A helical minibinder against a LytTR family regulator

The surface covered by the binder was a stretch of β-strands and adjoining loops on a LytTR family transcriptional regulator from a Saprospiraceae bacterium. It combined exposed aromatic rings and backbone groups with basic side chains. All structures and outcomes were computed rather than measured, with effects on binding predicted from computational models of the interface.

Target sequence: MHKDRIALSNGNGFMFRPIQELMYCVADGSYTRLYFYPDFKYLVTKSLGQLEALLSDSGFLRIHKSHLINMVYVEEVKNQSVHLVIMKNGEELNYSRNKKYEILDYFNKPSDGQAEDRLWAK

Starting binder sequence: SHEKELLRRAQEALKEAQAMKDSEKIVEFLEKFKDEFNAYAKKYKVNLEKPGFMKIEAAIADLYNANQ

Computed backbone of the complex, before any changes:
């Protein structure tokens, strides 16, 4: 079984949350801010790189120095005049130009027709 | 103090969980300990904003995540 929950700490006790509810993570100084569907936010002491390693098998992609996103929550990818990922909650996140093809490849895998549906949901 | 006692309990819980070999048992044990830790801190109004608690909380969270 893949990981169901993630244990989080920030010096105020423990929190265990379903990974499937985690939409994206944003680096915030020495902390990382986690955004859970639909509108819960939580600040943790782990770095974005530590979270990236922890979530490597859970459908997350590092799209920017400051952004680690759950690809299930991507609504739209803009790649012409701007380089943005539009999340299911309406949040717009910049992606690094060198991540463009990795992001697009996620949706264009030959064996995964469901990935194509994310690009259609504009 | 309640602070020292809670820290002692967390350190013992970490050692006990680290000695286990079954990931499912480790996860189950740490789930139960999480509830006990948070309840104790709430009951006795333990100030968790000290480096000792931040360190032990991170270690226990790391162990949990590694075994799930």
């Amino acid at each position: 079984m893949h990981k169901d929950r993630i244990a989080l700490s920030n010096g105020n006790g423990f929190m265990f949350r379903p990974i499937q509810e985690l939409m994206y993570c944003v680096a915030d100084g020495s902390y990382t801010r986690l955004y859970f569907y639909p509108d819960f936010k939580y600040l943790v002491t782990k770095s974005l790189g530590q979270l990236e390693a922890l979530l490597s098998d859970s459908g997350f992609l590092r799209i920017h120095k400051s952004h680690l996103i759950n690809m299930v929550y991507v609504e739209e990818v803009k790649n012409q005049s701007v380089h943005l990922v539009i999340m299911k909650n309406g949040e717009e996140l910049n992606y690094s130009r060198n991540k463009k093809y990795e992001i697009l490849d996620y949706f264009n895998k030959p064996s995964d027709g469901q990935a194509e549906d994310r690009l259609w949901a504009k | 103090s309640h602070e020292k006692e809670l820290l002692r309990r967390a350190q013992e819980a970490l050692k006990e969980a680290q000695a286990m070999k079954d990931s499912e048992k480790i996860v189950e044990f740490l789930e139960k300990f999480k509830d006990e830790f948070n309840a104790y801190a709430k009951k006795y109004k333990v100030n968790l904003e000290k480096p000792g608690f931040m360190k032990i909380e991170a270690a226990i969270a790391d162990l949990y995540n590694a075994n799930q």

The 68-residue binder presented its second and third helices to target Arg5, Ala7, Phe14 and Phe16, and reached the loop around target Gly11. Each variant carried one substitution and was compared with the reference, the best design up to that point.

Gln68Leu, at the binder's C-terminus, was disfavored by the calculation. Glutamine had formed a hydrogen bond to the backbone of target Arg5, which a leucine side chain cannot do. The variant could not be placed reliably on the target, so the loss of that bond is only a possible explanation.

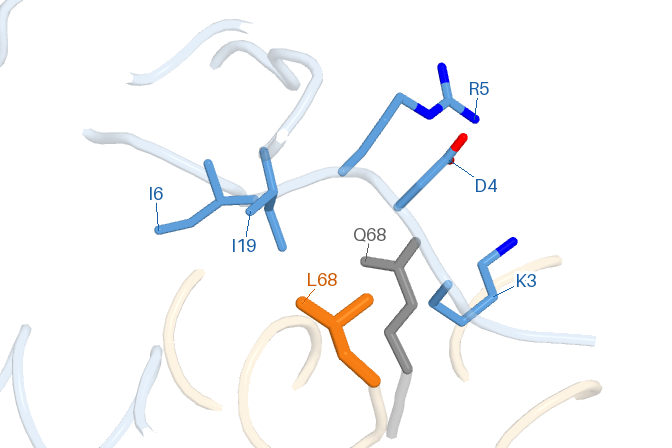
Gln68Leu near target Lys3, Asp4 and Arg5, with the old side chain in gray, the new one in orange and target residues in blue. Throughout, dashed lines are the polar contacts of just the one model drawn; the text counts only contacts that most of the models share.

Lys34Arg, in the second helix, was predicted to impair binding. Lysine had rested against target Phe14 and Phe16, whereas arginine yielded no dependable model of the complex. Its broader guanidinium group may have been harder to accommodate beside the rings.

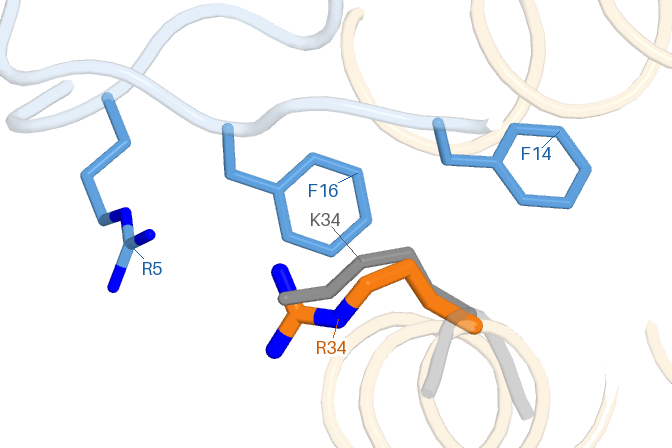
Lys34Arg with target Arg5, Phe14 and Phe16.

Tyr64Phe, in the third helix, made little difference to the calculation. Phenylalanine kept tyrosine's contacts with target Ala7 and Phe16 and also touched Arg5. The ring, it seemed, mattered more here than the hydroxyl.

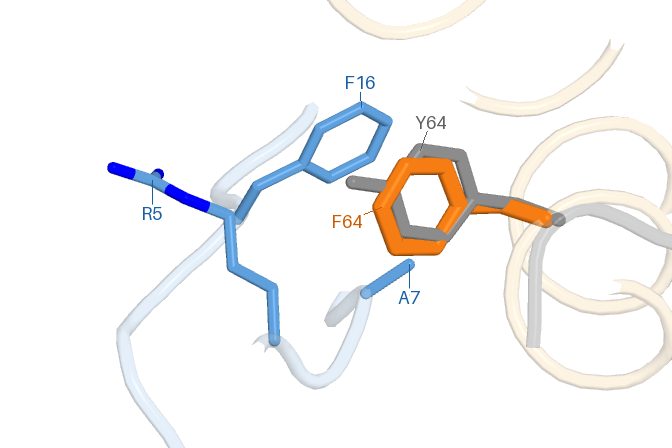
Tyr64Phe with target Arg5, Ala7 and Phe16.

With Gln68Tyr, the modelled interface deteriorated. No trustworthy arrangement emerged to show what replaced glutamine's hydrogen bond to target Arg5. Taken with the leucine result, this suggested that a largely hydrophobic side chain suited the charged edge of the site poorly.

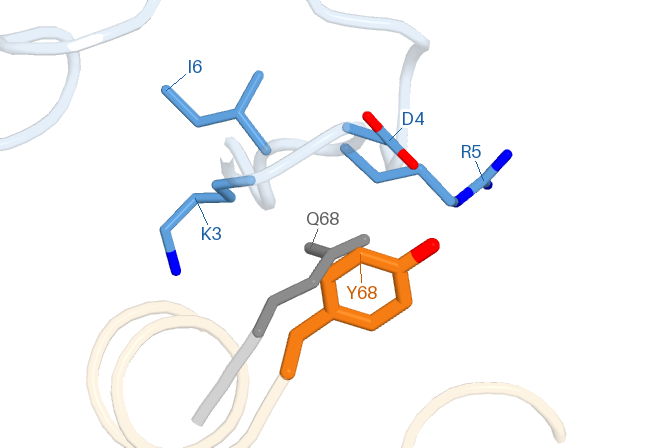
Gln68Tyr with target Lys3, Asp4, Arg5 and Ile6.

Gln68Glu was computed to be about neutral. Glutamate preserved the bond to the backbone of target Arg5, added one to that of Asp4 and lay against Lys3 and Arg5. Binder Tyr64 also reached target Arg5, and binder Asn65 bonded to the backbone of target Lys3. The new negative charge sat close to target Asp4, however, and repulsion may have offset these gains. The starting design remained the reference.

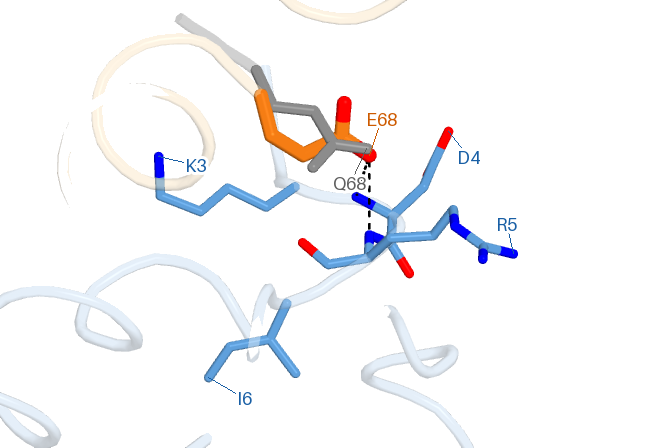
Gln68Glu with target Lys3, Asp4, Arg5 and Ile6.

Lys34Met was favored by the calculation. Methionine retained the contacts with target Phe14 and Phe16 and extended to Ala7, while binder Asn38 settled against target Phe14. Exchanging one flexible chain for another without a charge plausibly suited this nonpolar patch. The variant became the reference.

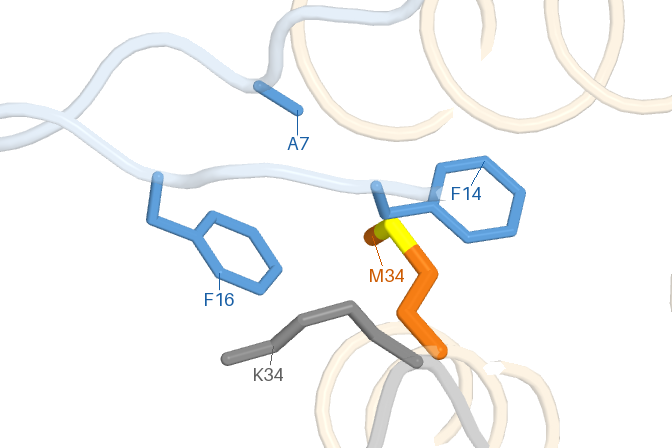
Lys34Met with target Ala7, Phe14 and Phe16.

Glu57Met, in the third helix, was predicted to improve binding. Glutamate had touched target Gly11, Gly13 and Phe14 and hydrogen-bonded to the backbones of both glycines. Methionine gave up those bonds and lay against Ser9, Gly13 and Phe14, perhaps sparing the cost of burying a carboxylate.

The surroundings shifted as well. Binder Leu48 moved from target Asn12 to Gly11, binder Met54 met target Asn10, and binder Tyr64 formed a hydrogen bond with target Arg5, while binder Met34 lost touch with target Ala7. The new reference carried both Met34 and Met57.

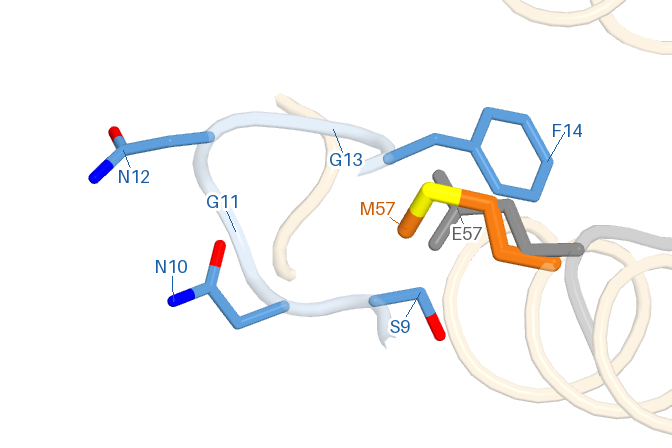
Glu57Met with the target segment from Ser9 to Phe14.

Met54Tyr left the modelled interface about as favorable as before. Methionine had leaned on target Asn10, while tyrosine only grazed Asn10 and Gly11, and binder Met34 regained target Ala7. This peripheral position apparently had little use for an aromatic ring, and methionine was kept.

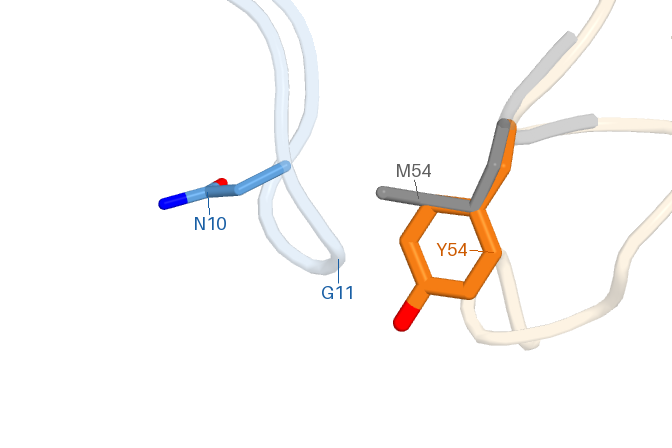
Met54Tyr with target Asn10 and Gly11.

Ala61Phe was computed to be strongly unfavorable. Alanine had sat directly against target Ala7, and the phenylalanine variant had no reliable placement. Two facing methyl groups let a helix approach a strand closely, and there was probably no room for a ring between them.

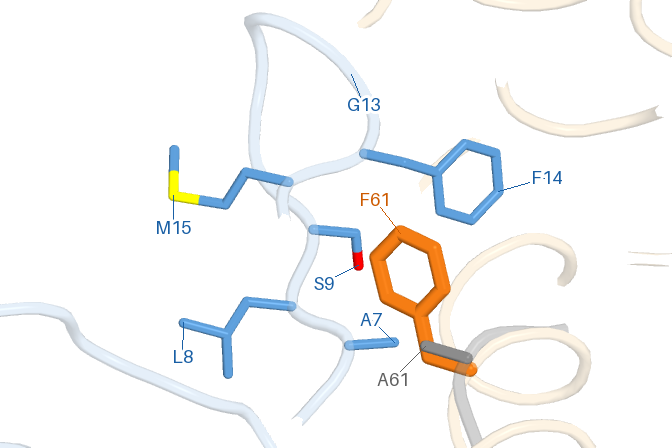
Ala61Phe, laid onto the earlier design's pose, with target Ala7, Leu8, Ser9 and Gly13 to Met15.

With Met34Gly, the modelled interface improved. Methionine had lain against target Phe14 and Phe16, which glycine scarcely reached. Binder Glu31 recovered its original contact with target Phe16 and binder Asn38 met target Gly13, although binder Tyr64 lost its hydrogen bond to target Arg5. Removing the side chain may have let neighboring residues fit more closely, and it suggested that methionine's earlier advantage lay in shedding the charge more than in its own contacts. The design with Gly34 and Met57 became the reference.

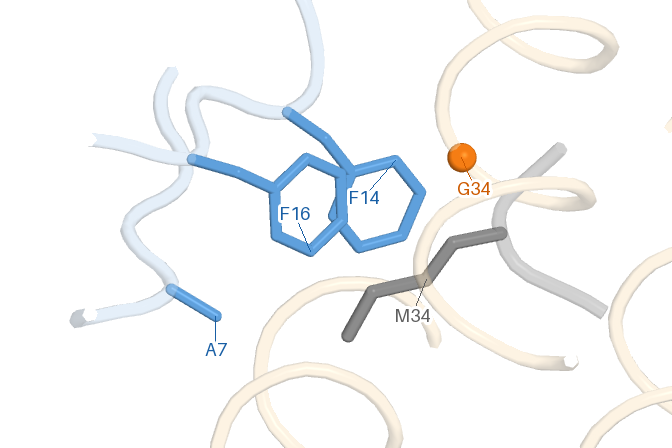
Met34Gly with target Ala7, Phe14 and Phe16.

Gly34Val was predicted to impair binding severely. Valine restored direct contact with target Phe14 and Phe16, but binder Glu31 lost target Phe16 and binder Asn38 lost target Gly13. Valine branches next to the backbone and cannot bend aside as methionine can, so it may have propped the helix away from the surface.

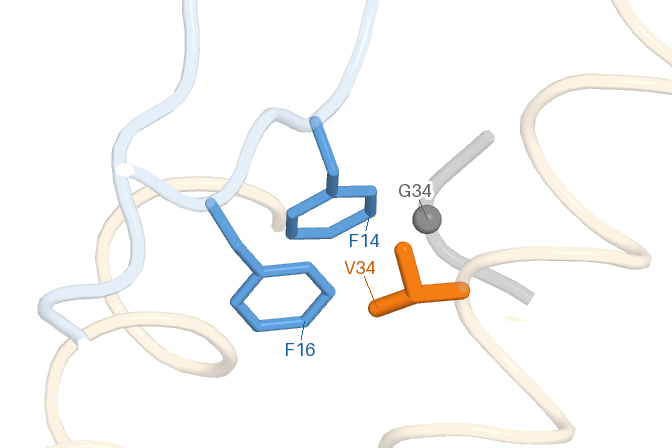
Gly34Val with target Phe14 and Phe16.

The calculation disfavored Ala58Val, in the third helix. Both alanine and valine only brushed target Ser9, so the contacts did not explain the result. Valine's lower helix propensity is one possible cause.

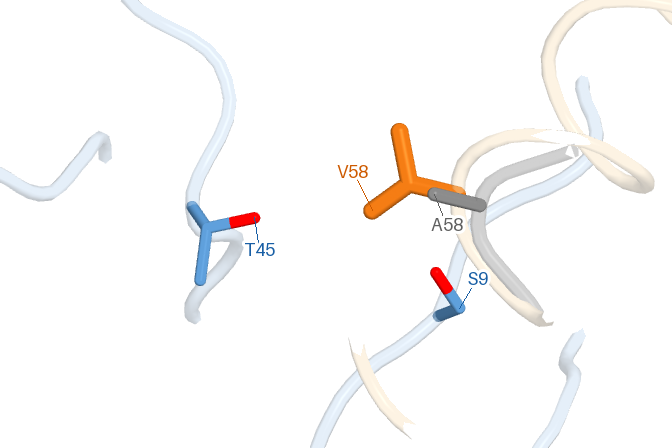
Ala58Val with target Ser9 and Thr45.

Glu31Asp, in the second helix, was computed to be unfavorable. Aspartate kept the salt bridge to target Arg5 but lacked glutamate's contact with Phe16, and binder Asn38 parted from target Gly13. Glutamate's extra methylene apparently allowed it to serve both the charged and the aromatic partner.

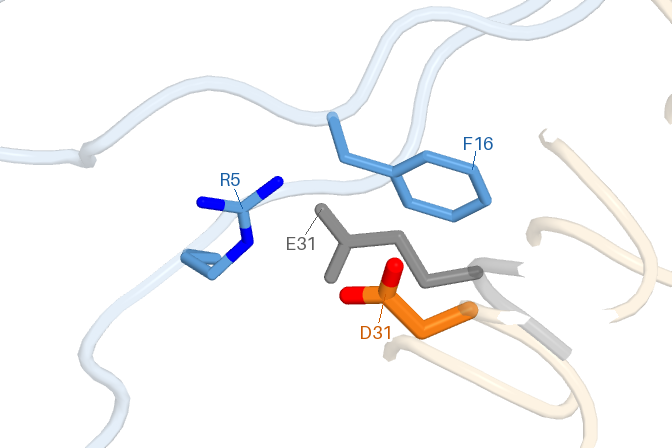
Glu31Asp with target Arg5 and Phe16.

The modelled interface deteriorated with Asn65Asp, near the end of the third helix. Asparagine had hydrogen-bonded to the backbone of target Ala7 and touched Ala7 and Leu54. Aspartate kept a backbone bond and the Leu54 contact and gained a salt bridge to target Lys46, but no longer nestled against Ala7. The ion pair may not have repaid the cost of placing a charge beside nonpolar groups.

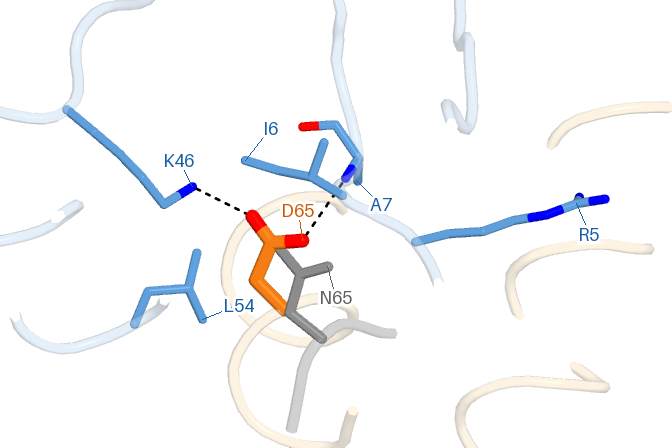
Asn65Asp with target Arg5, Ala7, Lys46 and Leu54.

Asp62Ile, also in the third helix, was predicted to weaken binding. Aspartate had formed a salt bridge with target Lys46, whereas isoleucine found no persistent partner. The substitution appeared to remove a useful charge pair and offer nothing in exchange.

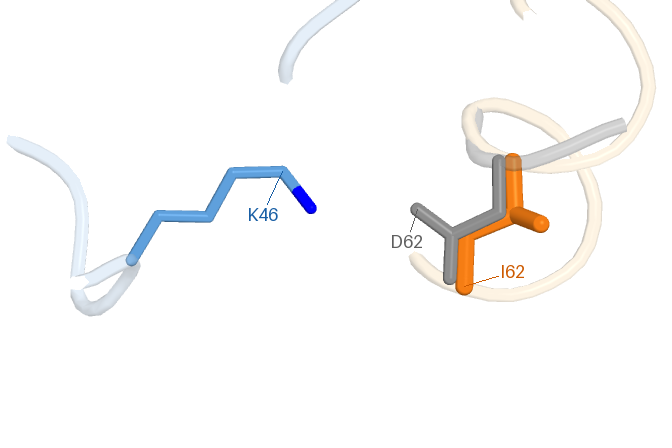
Asp62Ile with target Lys46.

Glu49Lys, in a binder loop, was essentially neutral in the calculation. Glutamate had only skirted target Gly11, and lysine made fuller contact with it. Charge seemed to matter little at this edge, and the reference stood.

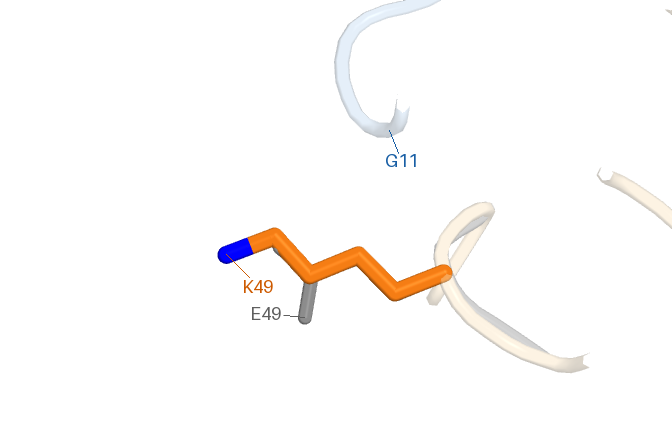
Glu49Lys with target Gly11.

The best design overall therefore differed from the start by Lys34Gly and Glu57Met. Its interface was modelled with confidence and was computed to be far more favorable than the original.

Final binder sequence: SHEKELLRRAQEALKEAQAMKDSEKIVEFLEKFGDEFNAYAKKYKVNLEKPGFMKIMAAIADLYNANQ

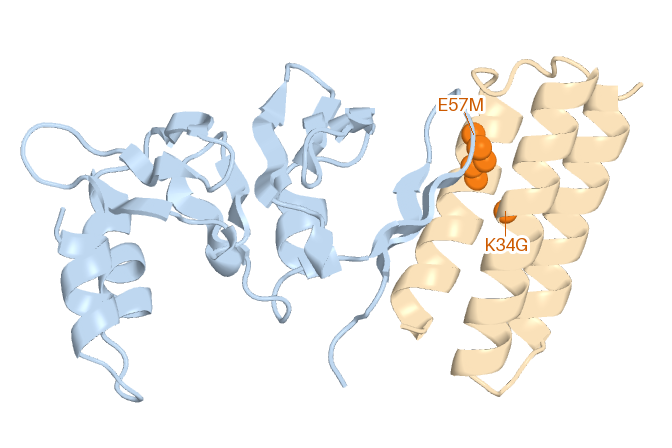
The final complex, with the target in pale blue, the binder in pale orange and the changed side chains as orange spheres.

For this target, the predictions favor a close, mostly uncharged fit around Phe14, Phe16 and Ala7. Binder Phe37, Asn38, Met57 and Ile60 surrounded target Phe14, with Asn38 also bonding to its backbone, although of these only position 57 was varied. The preferred choices were methionine at binder position 57, glycine at 34 and alanine at 61 and 58, with either tyrosine or phenylalanine at 64.

Around that center, the predictions favor specific polar partners: binder Glu31 for target Arg5 and Phe16, binder Asp62 for target Lys46, neutral Asn65 for the backbone of target Ala7, and glutamine or glutamate at 68 for the backbone of target Arg5. Binder positions 49 and 54 tolerated the alternatives tried. The calculations argue against positive or β-branched side chains at 34, added bulk at 58 or 61, a shorter acid at 31, an acid at 57 or 65, and hydrophobic replacements at 62 or 68.